Designing a minibinder against a DUF2442 domain-containing protein

This site asks a binder to cover nonpolar side chains on a set of strands while also accommodating the charged groups and exposed backbone of the neighbouring loops. Burying nonpolar surface is generally favourable, but a polar group that loses its water needs a new partner. The target is a DUF2442 domain-containing protein from an Acidobacteriota bacterium, and the binder is a helical protein of 94 residues. Every structure and outcome here is a computed prediction, and binding has not been measured.

Target sequence: MKNILVRVVSAEYVKGYQLRVRFSDGEEKVVDFTRWIRGEMFKLLANKRQFKRFFIAGGTVCWPNGADIAPETLRNYDEASSAA

Starting binder: SRRVSRRELEEIDRILAEAIEAARRRSGRLAEKLRDLREAVREGRMEPYDALEFMVALVRKQLGVEVDAEEAARRFREGLEEGFRYVLEIIRAQ

A model of the two together, with the target as the first chain:
């Protein structure tokens, strides 16, 4: 069921501003967070050490400054189209 | 950096458990995230100061309330668990 509630269960730092995200259904993808440079994520992109301080809570990726991103947004992320 | 004693970690864990219970009546979302935060601290995946920053941010976002992060940090420097107790008091006051 593709429409079952989407949850992130883990993430690993890859490089730059990229995390490998694993979803509750076993899907994994590499997400480049630079595309969300606007808003709260902008501050994280200024310092990779702050970006690496991510935490999984409430089924998604969160950072200590209060930034998070909807798990559906991560699920719908297309690795190929973001590279453009 | 300052080493955190087992006693301090146990007290922080108890305060987080109380915060989860207090949050349940206000926001199931907050309680869920605090529960995940508590487990991260228990398993050593998150340092106490980072956990305090997360707790402040979660309470601000999920309850829509003011939290004085400088006061939380000041109390944390006086006794690690005191920073968490400050935020717990704010949750309970809602």
């Amino acid at each position: 069921m593709k429409n079952i509630l989407v949850r992130v269960v883990s993430a690993e730092y890859v490089k730059g501003y990229q995390l490998r995200v694993r979803f509750s259904d076993g899907e994994e993808k590499v997400v480049d967070f630079t595309r969300w440079i606007r808003g709260e994520m902008f501050k994280l992109l200024a310092n990779k050490r702050q970006f690496k301080r991510f935490f999984i809570a409430g089924g998604t990726v969160c950072w200590p400054n209060g930034a998070d991103i909807a798990p559906e947004t991560l699920r719908n992320y297309d690795e190929a189209s973001s590279a453009a | 950096s300052r080493r955190v004693s087992r006693r301090e970690l146990e007290e922080i864990d108890r305060i987080l458990a109380e915060a989860i219970e207090a949050a349940r009546r206000r926001s199931g979302r907050l309680a869920e995230k605090l529960r995940d935060l508590r487990e991260a601290v228990r398993e050593g995946r998150m340092e106490p100061y980072d956990a305090l920053e997360f707790m402040v941010a979660l309470v601000r976002k999920q309850l829509g309330v003011e939290v004085d992060a400088e006061e939380a940090a000041r109390r944390f420097r006086e006794g690690l668990e005191e920073g968490f107790r400050y935020v717990l008091e704010i949750i309970r006051a809602q």

In the starting model, binder helix 2 lies across target F55, A57 and G58, with salt bridges to target R7 and D68. The following loop also touches F55. Helix 3 sets a phenylalanine against target F55, C62, W63 and P64, and forms salt bridges to target R53 and D68. Each round makes substitutions in the parent sequence, meaning the best design so far, and is judged against it.

1. D36E lengthens an acidic side chain in helix 2, where the aspartate rests against target F55 and A57 and hydrogen bonds to the backbone of G58. The substitution is predicted to be severely damaging. The variant cannot be placed reliably on the target, so there are no new contacts to read. In these surroundings, an extra methylene may be hard to fit so close to the target backbone.

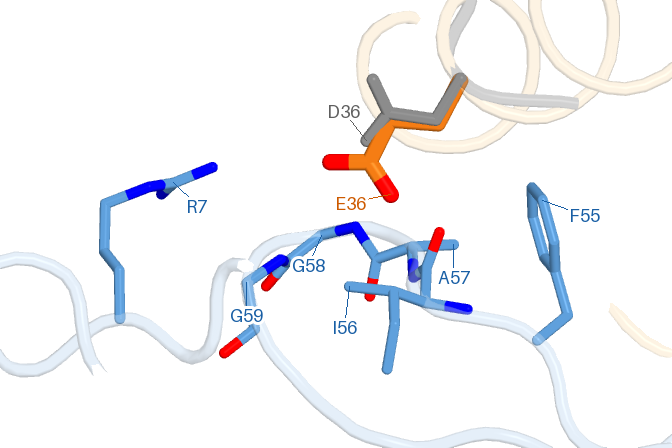
D36E overlaid on the parent's pose near target F55, A57 and G58, with the old side chain gray, the new one orange and target residues blue. Each close-up shows one of several predicted models, with close polar atoms joined by dashes; some don't hold up in repeat predictions, and the text doesn't count them.

2. D50T replaces a helix 3 aspartate that forms a salt bridge with target R53. This is predicted to be advantageous, and T50 is carried forward in the new parent sequence. The threonine only grazes R53, and binder R29 stops packing against target G58. These losses do not explain the gain. Possibly a compact neutral residue suits this spot because binder E53 already offers the arginine a negative charge.

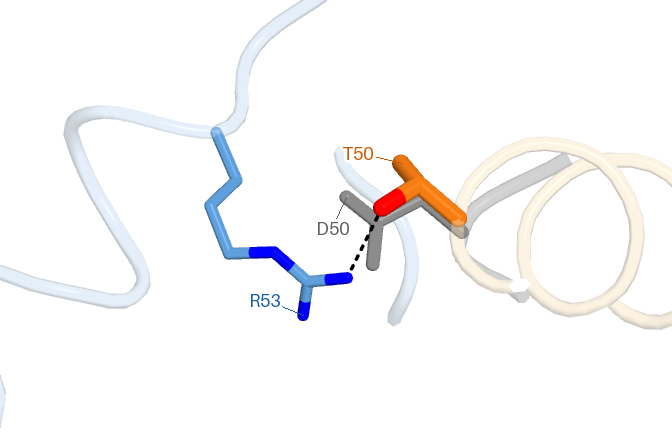
D50T beside target R53.

3. A17E and D36E are made together. Binder A17, in helix 1, has no lasting contact with the target, while D36 touches target F55 and A57 and bonds to the G58 backbone. The pair is predicted to be damaging. E17 stays off the interface and E36 keeps the aspartate's partners, so the contacts offer no explanation, and this round alone cannot assign the cost.

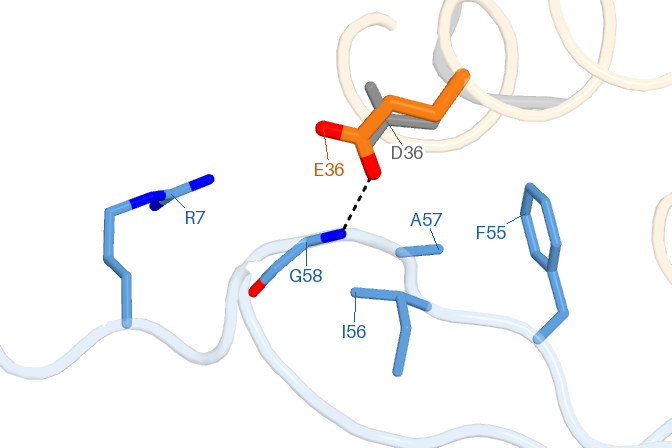
D36E, from the pair with A17E, near target F55, A57 and G58.

4. D36E is now made alone in the parent sequence carrying T50, again replacing the aspartate that meets target F55, A57 and G58. The prediction is that it is damaging. E36 retains the backbone hydrogen bond and the contact with F55 but leaves A57. A likely reading is that the longer chain must shift to keep its hydrogen bond, at some cost to packing in this setting.

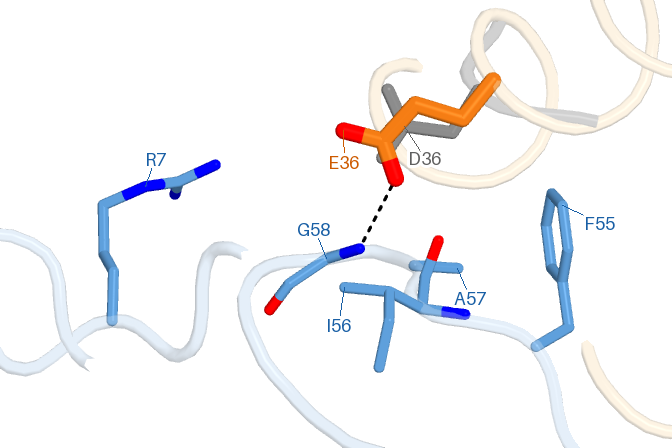
D36E among target R7, F55, A57 and G58.

5. A17E alone puts a charge on helix 1, in place of an alanine with no regular target partner. It is predicted to be tolerated, with essentially no change, and the parent sequence stays as it is. The glutamate finds no partner either, which probably accounts for the neutral result. This points to D36E as the source of the loss in round 3.

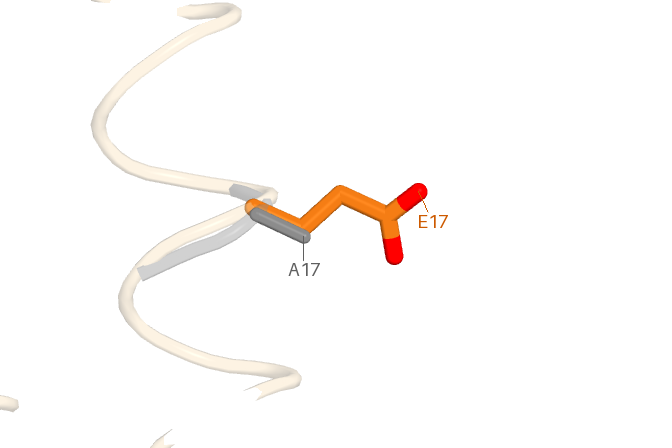
A17E, with no target residue near enough to be drawn.

6. D36E is combined with A93R in helix 5. The aspartate contacts target F55, A57 and G58, whereas the alanine makes no persistent contact. Together the substitutions are predicted to be damaging. E36 keeps A57 and the G58 hydrogen bond and reaches target R7 for a salt bridge, but loses F55. R93 does not engage the target, and binder K61 gains a hydrogen bond to the backbone of target G66. New polar contacts need not improve a design, perhaps because they must first repay the cost of shedding water.

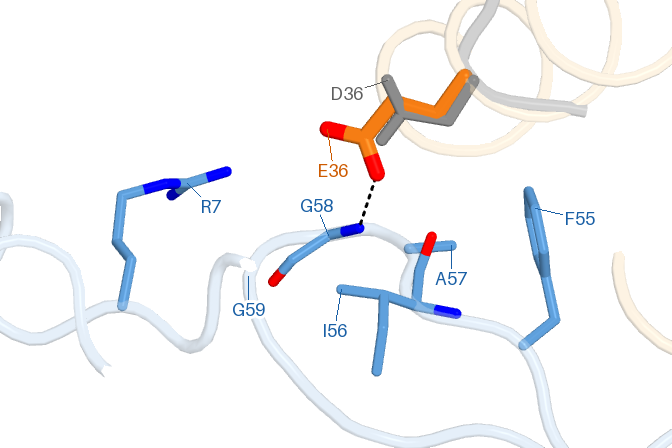
D36E, from the pair with A93R, near target R7, F55, A57 and G58.

7. D36L and A40L place leucines on successive turns of helix 2. Both original residues touch target F55, and D36 also meets A57 and the G58 backbone. This combination is predicted to be highly damaging, and no dependable arrangement of the complex emerges. Leucine cannot form the side-chain hydrogen bond at position 36, and it may crowd F55 at position 40. Either or both could be responsible.

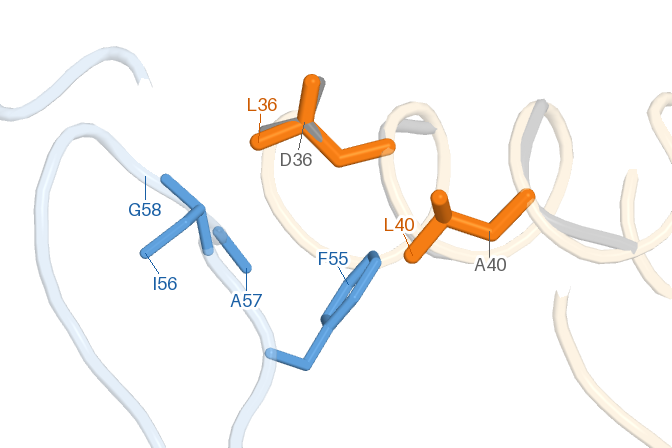
D36L and A40L superimposed on the parent's pose, with target F55, I56, A57 and G58.

8. D36S shortens the residue that meets target F55, A57 and G58, while K61Y replaces a helix 3 lysine paired with target D68. The effect is predicted to be damaging. S36 keeps A57 and the G58 hydrogen bond but loses F55, and Y61 lies against target M41 and G66 with no salt bridge. Binder K33 trades target G58 for C62, which binder F54 no longer touches. The missing charge pair is a plausible cost, although the two substitutions cannot be separated.

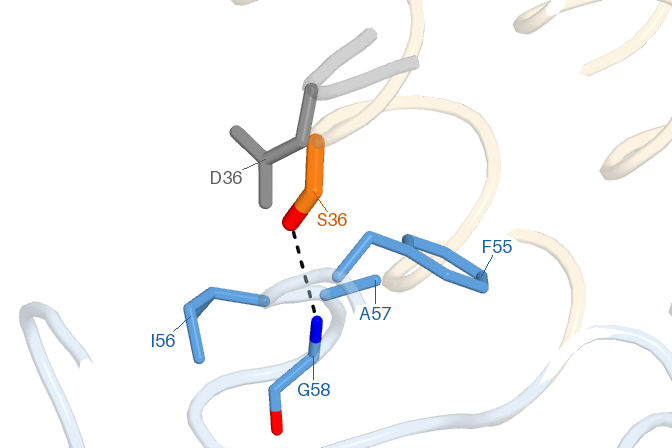
D36S near target F55, I56, A57 and G58.

9. L37D puts an aspartate in helix 2 where leucine rests on target F55. It is predicted to be severely damaging, leaving no trustworthy model of the bound state. The likely reason is that a carboxylate is expensive to bury against the face of an aromatic ring. Aspartate also supports a helix less well than leucine does.

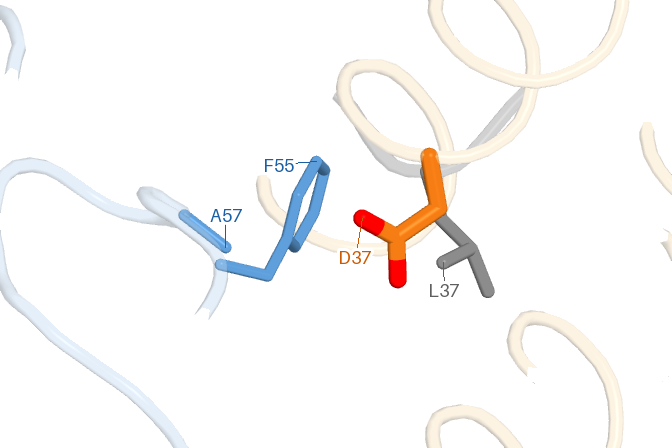
L37D overlaid on the parent's pose beside target F55 and A57.

10. M46T changes the binder loop residue that reaches target F55. This substitution is predicted to be damaging. T46 makes no sustained contact and binder D36 also loses F55, although binder K61 gains a hydrogen bond to the target G66 backbone. Threonine is probably too short to help cover the ring from the loop.

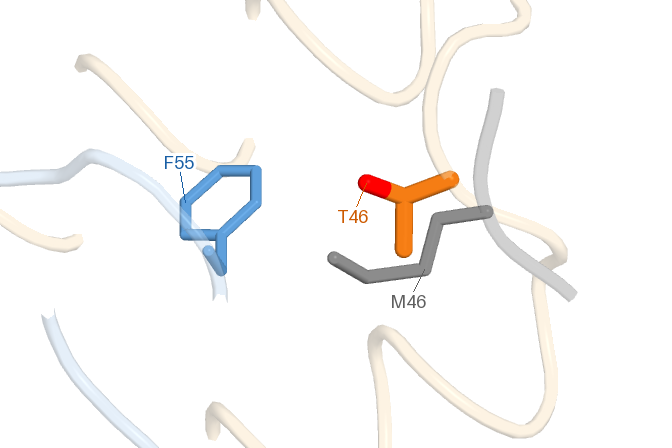
M46T beside target F55.

11. E53Q swaps an acid for an amide in helix 3, where binder E53 forms a salt bridge with target R53. The swap is predicted to be damaging. Q53 still reaches the arginine, but through a hydrogen bond alone. Since the two side chains are nearly the same size, the negative charge appears to be what matters.

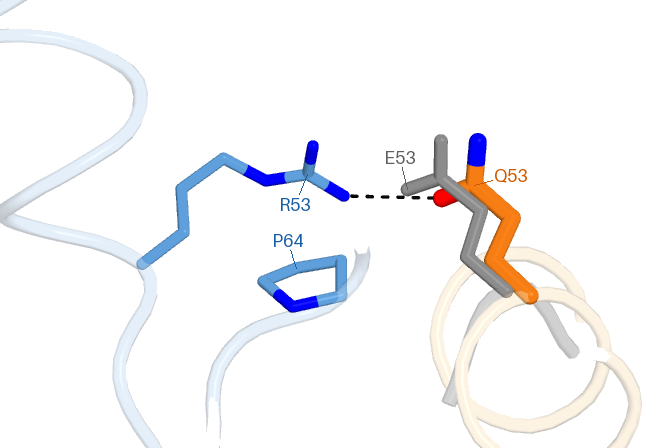
Binder E53Q with target R53 and P64.

12. T50Q lengthens the helix 3 residue that lightly brushes target R53. It is predicted to be damaging. Q50 makes similarly little contact. Binder R29 gains a salt bridge to target D68 and binder K61 a hydrogen bond to the target G66 backbone, but binder D36 loses target F55 and binder F54 loses target C62. With threonine favoured over both aspartate and glutamine, neutrality alone seems insufficient, and its small, branched shape may count too.

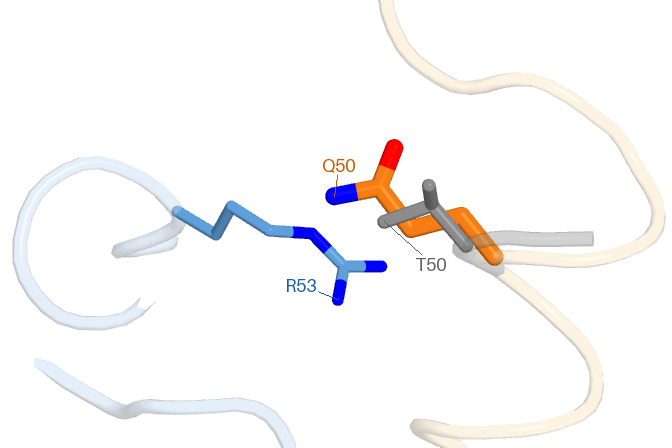
T50Q beside target R53.

13. F54V replaces the binder phenylalanine that spans target F55, C62, W63 and P64. The change is predicted to be damaging. Valine reaches only F55 and P64, and binder D36, L37 and A40 all lose their contact with F55, while binder R29 regains its packing against target G58. The large ring may therefore both fill its own patch and help seat helix 2.

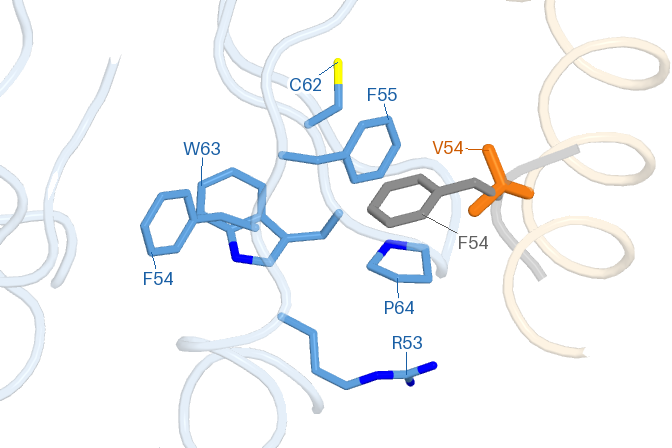
Binder F54V with target F55, C62, W63 and P64.

14. E32Q and M46L are introduced together. Binder E32, in helix 2, pairs with target R7 and touches G58, while binder M46 lies against target F55. The variant is predicted to be damaging. L46 preserves the F55 contact, but Q32 has no steady partner. The lost salt bridge is the more visible explanation, though a cost from leucine cannot be excluded.

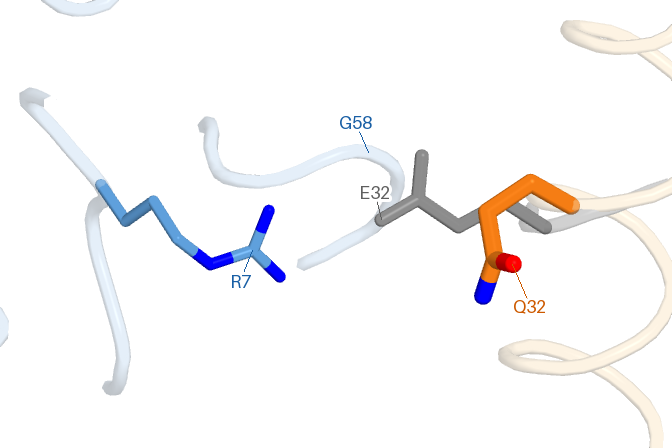
E32Q near target R7 and G58.

15. E32N and E53D shorten two binder glutamates. The first pairs with target R7 and touches G58, and the second pairs with target R53. Their joint replacement is predicted to be very damaging, and the binder has no well-defined placement. Removing one charge and pulling back the other could disrupt both arginine pairings at once, but neither substitution is tested alone.

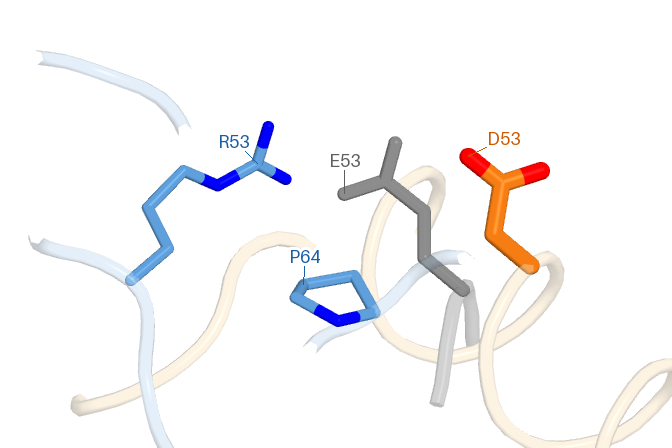
Binder E53D superimposed on the parent's pose, with target R53 and P64.

16. K33M and D36E alter neighbouring turns of helix 2. K33 lies across target A57 and G58 and forms a salt bridge with D68, while D36 touches target F55 and A57 and bonds to the G58 backbone. The pair is predicted to be strongly advantageous, and both substitutions enter the parent sequence. M33 covers A57 and G58 without the salt bridge, and E36 keeps A57 and the hydrogen bond but leaves F55. Binder R29 now packs against G58 as binder E32 leaves it, binder E53 adds target P64, and binder K61 bonds to the target G66 backbone. Only K33M distinguishes this variant from that of round 4, so methionine makes the difference when E36 is present. It may cover the patch without burying a charge, letting the helix settle in a way that accommodates glutamate. Whether E36 itself helps is unknown, because K33M is never made with D36 retained.

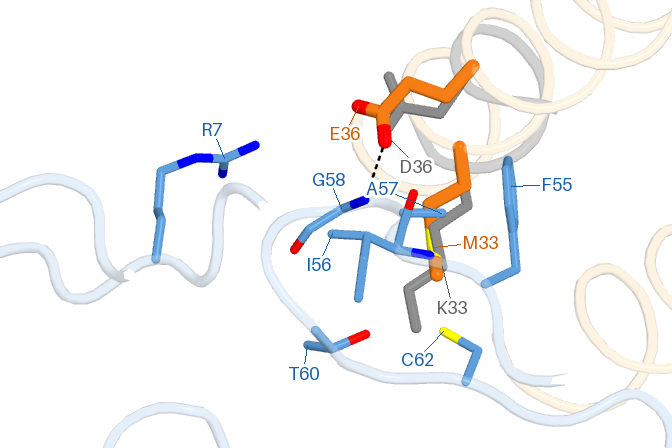
K33M and D36E near target R7, F55, A57, G58 and C62.

The best design overall comes from round 16. It carries K33M, D36E and D50T, is predicted to be far better than the start, and has a confidently modelled interface in which T50 hydrogen bonds to target R53.

Final binder: SRRVSRRELEEIDRILAEAIEAARRRSGRLAEMLRELREAVREGRMEPYTALEFMVALVRKQLGVEVDAEEAARRFREGLEEGFRYVLEIIRAQ

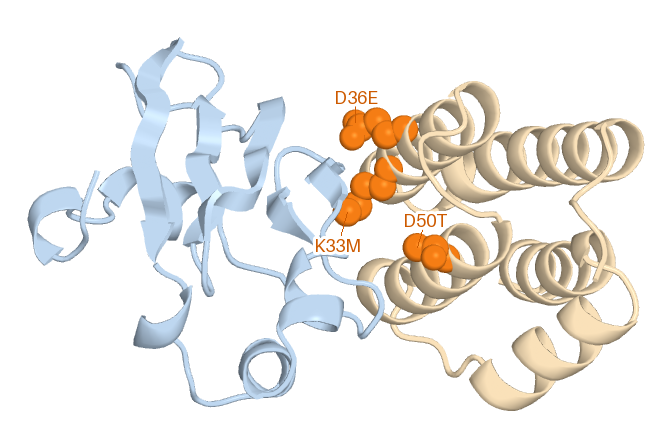
The final complex, with the target pale blue, the binder pale orange and the side chains that differ from the start shown as orange spheres.

The predictions favour a binder that surrounds target F55 with nonpolar side chains: leucine at binder position 37, a long residue such as methionine at 46, and a large aromatic ring at 54 that extends to target C62, W63 and P64. Alanine at 40 completes this patch. Over target A57 and G58, they favour methionine at 33 together with a residue at 36 that can hydrogen bond to the backbone. Glutamate serves there alongside M33, whereas aspartate is preferred alongside K33.

Around this centre, the favoured design keeps glutamates at binder positions 32 and 53 for target R7 and R53, lysine at 61 for target D68 and G66, arginine at 29 for the target G58 backbone, and a compact threonine at 50. The evidence for 32, 40 and 61 comes only from paired substitutions, and 29 is never varied. The predictions argue against putting an acid at 37, shrinking 46 or 54, placing leucines at both 36 and 40, or neutralising the glutamates that face the target's arginines.